The target is the glycine cleavage system H protein: MAEVAKDLLYTKDHEWIKVDGDVYEIGLADYAQDSLGDIVYVELPDVDDEIDAEDSVASVESVKAASEVYTPFACTIVEVNEELDDEPGNINKAPYESWIAKVKFEDFDESKLMNADEYEKFLGEL

The starting nanobody, numbered sequentially along its chain, is: EVQLLESGGGEVQPGGSLRLSCAASGFTFRRRNLHWYRQAPGKQREWVSTIVALGRTRYAESVKGRFTISRDNAKNTLYLQMSSLRAEDTAVYYCARLHPLSSAKDVWGQGTLVTVKP

The two are predicted to dock like this:
């Protein structure tokens, strides 16, 4: 059963969002890393990249697949987690500590995201 | 409407080359990872290659060194350059824009047939 961290917001694409003032962290939820298997590579964006809603902020590669990490809202990249260049498996080991990018959202709308309880319910319906 | 339309398939001799194209419309092409898959008769659809929005490419081991994926963001077109073709490359080739964990949002093209004749 996939772990769901409290006090995060979630997308239907299994990204988690951590609110930190006007900056937000994006990472992959436990369900995503478990489904993908051992992650061997993370392609990070460049700082200052401007990314449209529902487009990719990063790519992850496992032994089984190459997959995208999406942003729910239009955003600008303000920081990337460079440790993932050397240690992509941190996403498997500690998905909720392994933020991928920090962003500023243009039109953040919390009502389009799930809280932890809603996300657990969503997972049970998969 | 989001659409992907493959072209460029056909018959080719072993060792030959083909270039497949996939015309895309209805979404922001430059921002999406795009994929080629193929399906041989009686087999499951298999991943061939990926080009991410940021430009990195990946290839299945069976096609490394022979196939090259590329994109032209100005033309909203994905390409697969195939060379040194073999009988086992015979398949219907599909371009795709995929959601990794939810197939409900996947977009597939109709496919283009590549036949490598002995």
């Amino acid at each position: 059963m996939a772990e769901v961290a409290k006090d995060l917001l979630y997308t239907k694409d299994h990204e988690w969002i951590k609110v930190d003032g006007d900056v937000y962290e994006i990472g992959l939820a436990d369900y995503a890393q478990d489904s993908l298997g051992d992650i061997v590579y993370v392609e990070l964006p460049d700082v200052d990249d401007e990314i449209d809603a529902e487009d990719s902020v990063a790519s992850v590669e496992s032994v089984k697949a190459a997959s995208e990490v999406y942003t729910p809202f239009a955003c600008t990249i303000v920081e990337v987690n460079e440790e993932l260049d050397d240690e992509p498996g941190n996403i498997n080991k500690a998905p909720y500590e392994s933020w991928i990018a920090k962003v500023k959202f243009e039109d953040f709308d919390e009502s389009k995201l799930m809280n932890a309880d809603e996300y657990e319910k969503f997972l049970g319906e998969l | 409407e989001v659409q992907l339309l493959e072209s460029g398939g056909g018959e080719v001799q072993p060792g030959g080359s083909l270039r497949l194209s996939c015309a895309a419309s209805g979404f922001t092409f430059r921002r999406r990872n795009l994929h080629w898959y193929r399906q041989a008769p009686g087999k499951q659809r298999e991943w061939v290659s990926t080009i991410v929005a940021l430009g990195r490419t990946r290839y299945a081991e069976s096609v490394k060194g022979r196939f090259t994926i590329s994109r032209d963001n100005a033309k909203n077109t994905l390409y697969l350059q195939m060379s040194s073709l073999r009988a086992e490359d015979t398949a219907v080739y599909y371009c795709a824009r995929l959601h990794p964990l939810s197939s409900a949002k996947d977009v597939w093209g109709q496919g283009t047939l590549v036949t490598v004749k002995p």

All structures and outcomes described here were computed rather than measured, and real binding may differ.

The binder substitutions Asn33Tyr/Gly55Tyr were predicted to be detrimental to binding. In the starting design, Asn33 of CDR1 lay against target Glu68 and hydrogen-bonded to it through the backbone, while Gly55 of CDR2 made no lasting contact. The variant could not be placed reliably on the target, so neither tyrosine could be singled out.

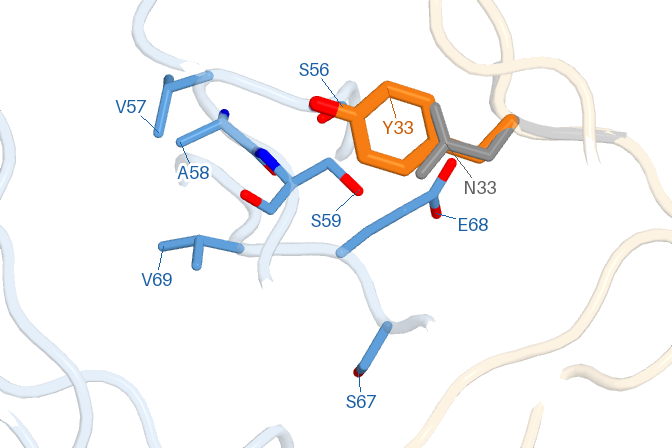
Asn33Tyr is overlaid on the earlier pose near target Ser59 and Glu68, with the old side chain gray, the new one orange and target residues blue. In every panel, a dashed line is a polar contact in that particular model; the discussion ignores those that don't recur across predictions.

Asn33His/His35Asp/His99Arg left predicted binding about on par with the starting design, which was retained. The binder's His33 kept the backbone bond to target Glu68 and added hydrogen bonds to that residue and the Ala66 backbone, while binder position 35 lost a marginal contact. In CDR3, Arg99 traded packing against target Asp13 and Tyr70 for a salt bridge to Asp13. Gains and losses may have cancelled.

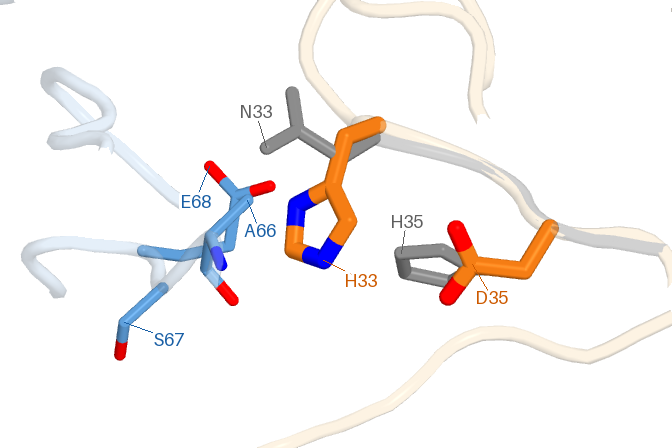
Asn33His/His35Asp is shown near target Ala66 and Glu68, with the old binder overlaid on the new pose.

Compared with the starting design, Arg31Lys/Asn33Ser/Leu54Arg was modelled as worse. The binder's Arg31 had rested on target Ile51 and Asp55, and its Leu54 on target Glu43. Together with Asn33, these were contacts in both CDR1 and CDR2, but what replaced them was uncertain.

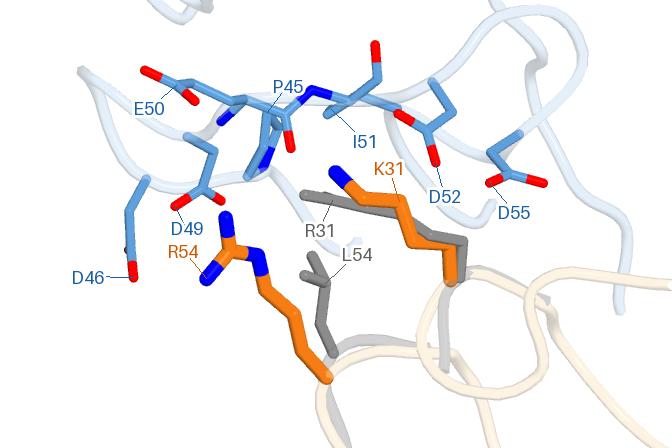
Arg31Lys/Leu54Arg is overlaid on the earlier pose near target Asp46, Ile51 and Asp55.

Under Arg31His/Arg56Phe, the interface was expected to become weaker. Arg56 of CDR2 had packed against target Tyr41 and Glu43 and formed a salt bridge with Glu61. No dependable pose emerged, although removing positive charges opposite an acidic surface was a plausible cost.

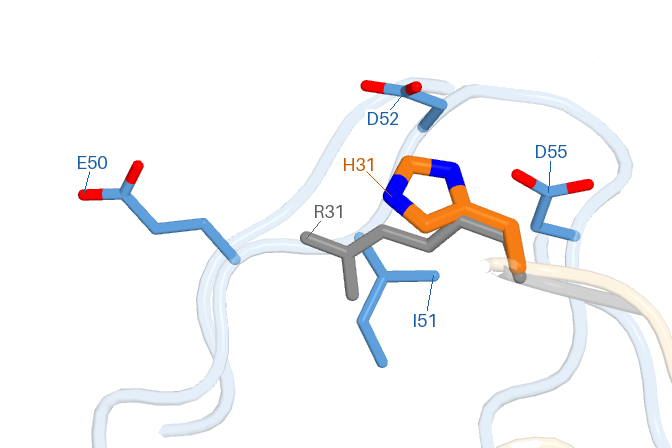
Arg31His is overlaid on the earlier pose beside target Ile51 and Asp55.

Arg32Asn/His99Phe/Leu101Tyr gave a poorer predicted binder. Arg32 of CDR1 had made a salt bridge with target Asp55, which neutral asparagine cannot do. In CDR3, His99 had lain against target Asp13 and Tyr70, and Leu101 against target His14 and Ala32. Where the new rings would sit remained unclear.

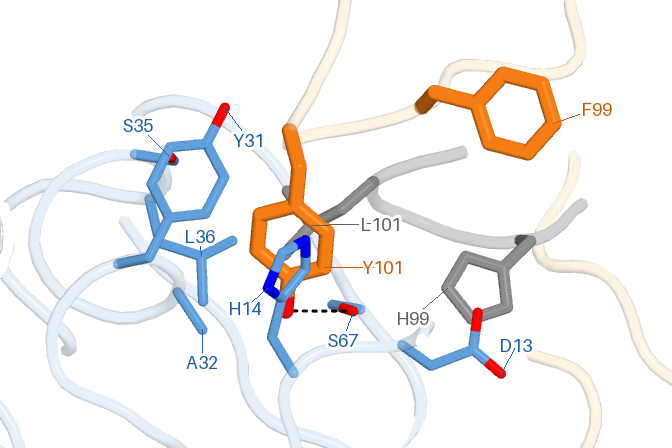
Leu101Tyr/His99Phe is shown with target Asp13, His14 and Ala32.

Thr28Ala/Val52Trp/Arg56Tyr was expected to lower affinity. The binder's Thr28 had only grazed target Asp52 and Asp55, and its Val52 target Glu43 and Ser59. The bulk of tryptophan or the loss of the salt bridge from binder Arg56 may have mattered, but the pose was too uncertain to tell.

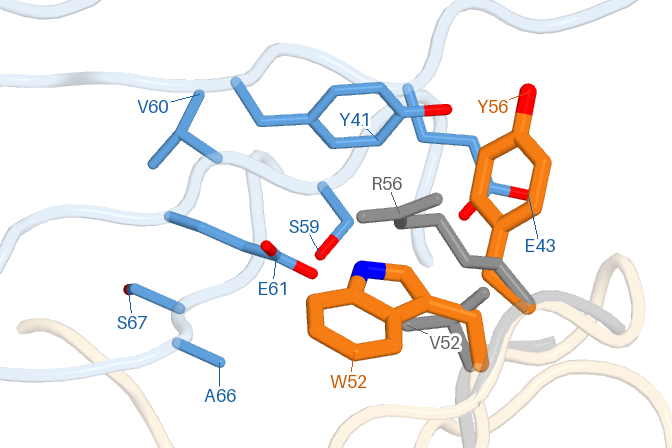
Val52Trp/Arg56Tyr is overlaid on the earlier pose near target Tyr41, Glu43 and Glu61.

Arg31Asn/Leu54Asn/Arg58Asn was computed to harm binding. Short, neutral amides replaced the packing side chains at binder positions 31 and 54, along with Arg58, which had brushed the target around Glu61 and Ala65. The variant had no trustworthy pose to explain the result.

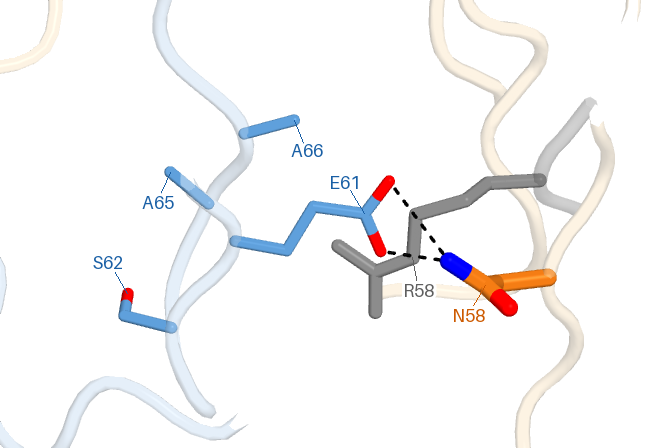
Arg58Asn is shown with target Glu61, Ser62, Ala65 and Ala66.

Arg30Lys/Asn33Tyr/Leu101Ile made the modelled binder inferior to the starting design. Its Arg30 had no stable partner, so the changes opposite target Glu68, His14 and Ala32 were perhaps the likelier causes. The new contacts could not be established.

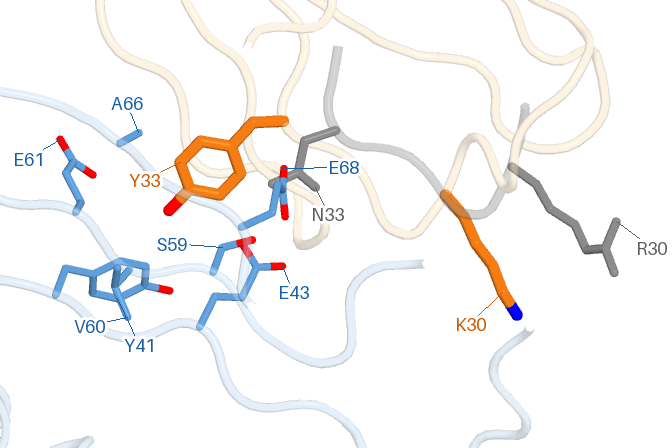
Asn33Tyr/Arg30Lys is shown with target Glu43, Ser59 and Glu68.

Arg30Tyr/Arg31Tyr/His35Ile fared worse in prediction than the starting design. Of these CDR1 residues, only Arg31 had made substantial contact, with target Ile51 and Asp55. Its loss was a possible cause, though the variant settled into no reliable position.

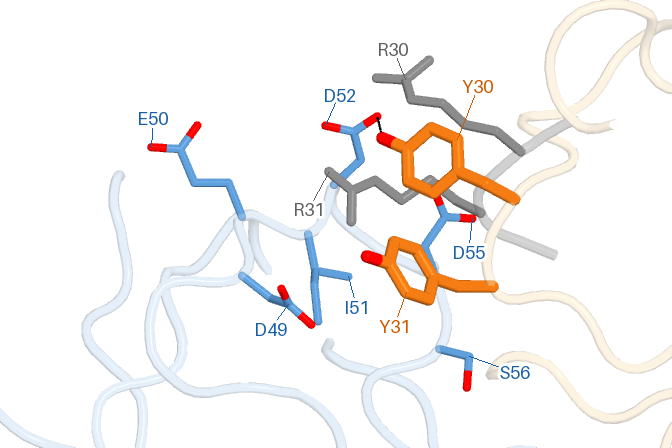
Arg31Tyr/Arg30Tyr is shown near target Asp49, Ile51 and Asp55.

With Arg31Lys/Asn33Asp/Arg56Lys, the predicted interface weakened. Lysine keeps the charge of arginine but lacks its flat, hydrogen-bonding guanidinium group, and binder Asp33 might have been repelled by target Glu68. Without a credible pose, both explanations remained conjecture.

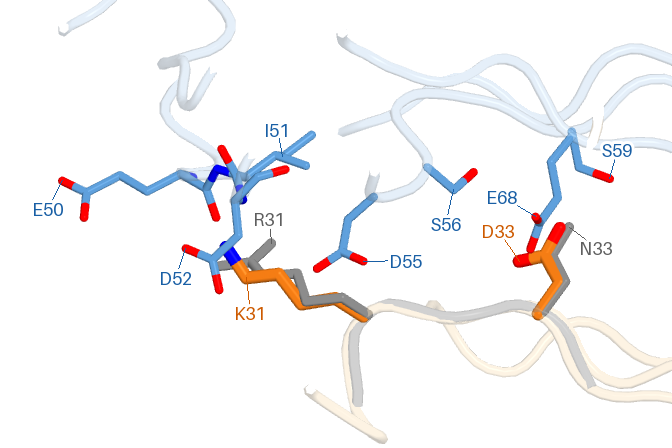
Arg31Lys/Asn33Asp is overlaid on the earlier pose near target Asp55 and Glu68.

Ala104Tyr/Lys105Arg gave a far better predicted binder, which became the best design so far. In CDR3, Ala104 had made no lasting contact, whereas Tyr104 lay against target Lys12 and Asp13 and hydrogen-bonded to the latter. The binder's Arg105 kept the lysine's salt bridge to target Asp13, packed against Asp13 and Tyr70, and reached Glu54 with another salt bridge and a bond to its backbone. Its broad guanidinium group probably helped it span two target loops, although the gain belonged to the pair of substitutions.

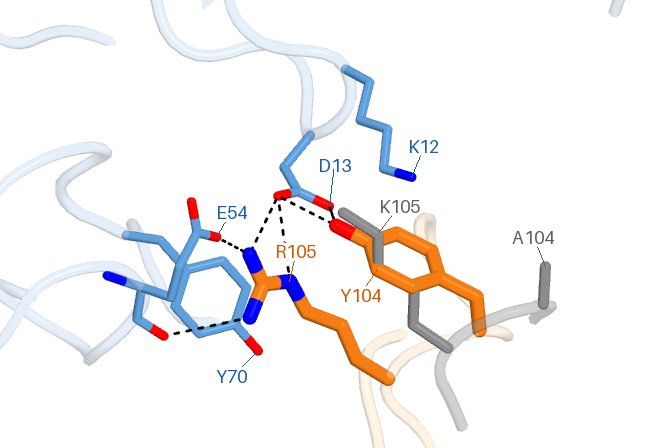
Lys105Arg/Ala104Tyr is shown with target Lys12, Asp13, Glu54 and Tyr70.

His99Ser/Tyr104Leu/Arg105Tyr, made in that design, was expected to lower affinity sharply. The binder's His99 had been hydrogen-bonding to target Ser67 and the Glu68 backbone, but neither Ser99 nor Leu104 of the variant held a steady contact. Its Tyr105 still bonded to target Asp13 yet, being uncharged, formed no salt bridges. The neighbouring Leu101 and Ser102 also lost contacts, suggesting that much of CDR3 had loosened.

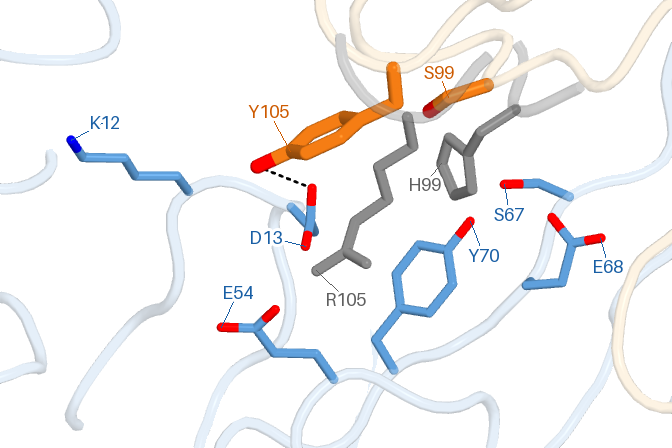
Arg105Tyr/His99Ser is shown with target Asp13, Glu54, Ser67 and Tyr70.

Arg32Tyr/Asn33Met/Val52His was predicted to benefit binding and was carried forward. The binder's Tyr32 exchanged a salt bridge with target Asp55 for a hydrogen bond, bonded to the Ser56 backbone, and spread across Asp55, Ser56, Glu68 and Tyr70. Its Met33 gave up a hydrogen bond to target Ser59 but packed along Ala66, Ser67 and Glu68, preserving the backbone bond. In CDR2, His52 bonded to target Glu61, where valine had rested on Glu43. Broader packing over the target's strands may have outweighed the lost charge.

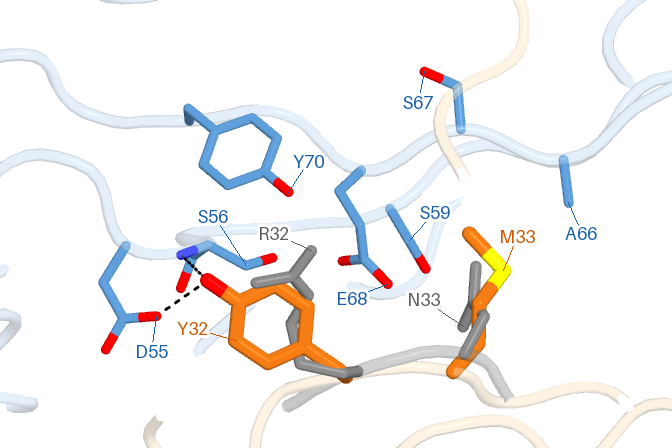
Arg32Tyr/Asn33Met is shown with target Asp55, Ser56, Ala66 and Glu68.

His99Leu/Tyr104Leu left predicted binding inferior to that of the best design so far. Leucine side chains cannot hydrogen-bond, and neither stayed in contact, leaving behind the histidine's target partners Ser67, Glu68 and Tyr70 and the tyrosine's Lys12 and Asp13. The binder also shifted, its Arg31 moving from target Asp49 and Ile51 to Asp13 and Glu54. The new pairings apparently did not compensate.

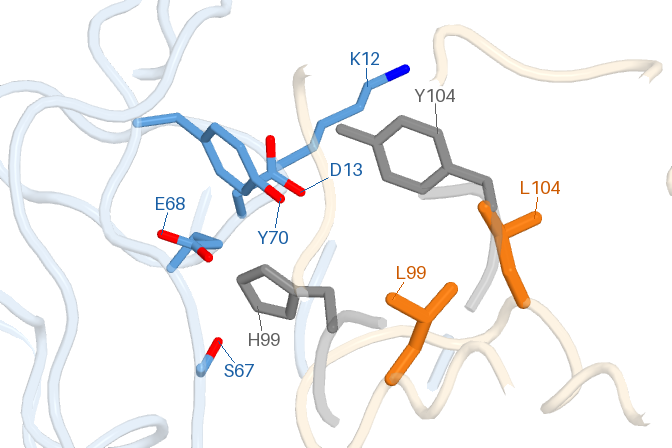
His99Leu/Tyr104Leu is shown with target Lys12, Asp13, Ser67 and Tyr70.

Against the best design so far, Tyr32Leu/Pro100Leu/Arg105His was modelled as far worse. The binder's Leu32 merely skimmed the surface that tyrosine had bonded to. Its Pro100 had fitted against target Leu36, Ala65, Ala66 and Ser67, of which leucine kept only Ala65. Its His105 retained a hydrogen bond to target Asp13 but no salt bridges. Any of these losses could have contributed, despite some contacts gained elsewhere.

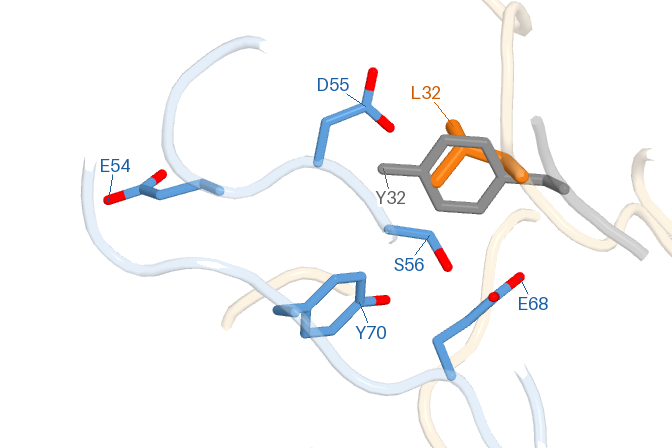
Tyr32Leu is shown with target Asp55, Ser56, Glu68 and Tyr70.

Under His52Thr/Leu54Tyr/His99Asn, the computed interface became stronger, and the substitutions were kept. In CDR2, Thr52 bonded to target Glu43 in place of Glu61. The binder's Tyr54 preserved the contacts with target Glu43 and added hydrogen bonds to Asp46 and Asp49, acids that suit a hydroxyl-bearing ring. In CDR3, Asn99 kept the histidine's bonds and added one to target Tyr70, presumably because an amide offers a similar donor and acceptor at a similar reach. Neighbouring contacts also rearranged, and no single substitution could be credited.

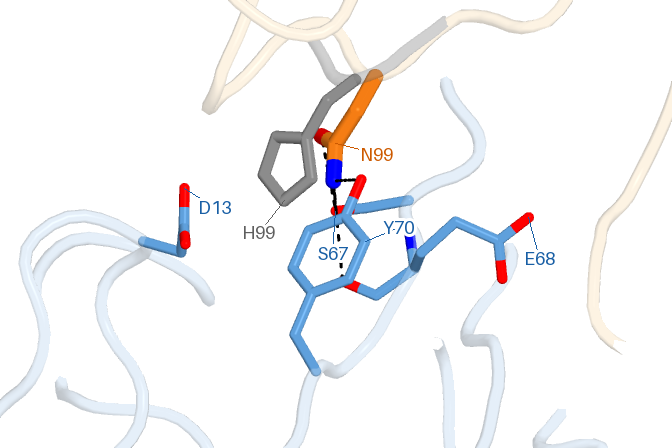
His99Asn is shown with target Asp13, Ser67, Glu68 and Tyr70.

Arg31Lys/Thr52Lys produced a much poorer predicted binder than the best design so far. The binder's Arg31 had formed a salt bridge with target Asp49, lain on Ile51 and bonded to the backbones of Ser56 and Val57; lysine kept only the Ser56 bond. Its Lys52 gained a salt bridge with target Glu61 but lost the bond to Glu43, and binder Tyr32 and Met33 shed contacts too. Positive charge alone seemed insufficient.

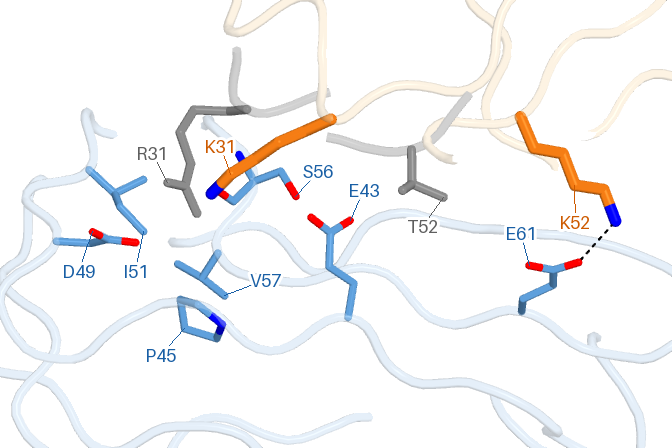
Arg31Lys/Thr52Lys is shown with target Glu43, Asp49, Ser56 and Glu61.

The best design overall, predicted to bind far better than the start, carried Arg32Tyr/Asn33Met/Val52Thr/Leu54Tyr/His99Asn/Ala104Tyr/Lys105Arg: EVQLLESGGGEVQPGGSLRLSCAASGFTFRRYMLHWYRQAPGKQREWVSTITAYGRTRYAESVKGRFTISRDNAKNTLYLQMSSLRAEDTAVYYCARLNPLSSYRDVWGQGTLVTVKP

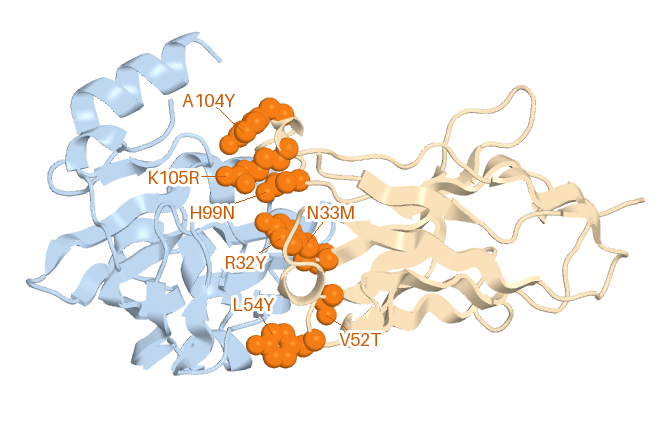
The whole complex is shown with the target pale blue, the binder pale orange and the side chains that differ from the start as orange spheres.

The predictions favor a binder that meets this acidic target with side chains able both to pack and to hydrogen-bond. In CDR1, that means Arg31 at target Asp49 and Ile51 and Tyr32 at target Asp55, with Met33 lying along the strand bearing target Glu68. In CDR2, Thr52 and Tyr54 offer hydroxyls to target Glu43, Asp46 and Asp49, while the binder's Arg56 and Arg58 pair with target Glu61. CDR3 is best served by Asn99 at target Ser67 and Tyr70, nonpolar packing from its own Pro100 and Leu101, and its Tyr104 and Arg105 around target Asp13.

Because substitutions were always combined, the cautions are inferences. The predictions disfavor replacing binder Arg31 or Arg56, even with lysine, removing the charge at position 105, or placing leucine at positions 32, 99, 100 or 104.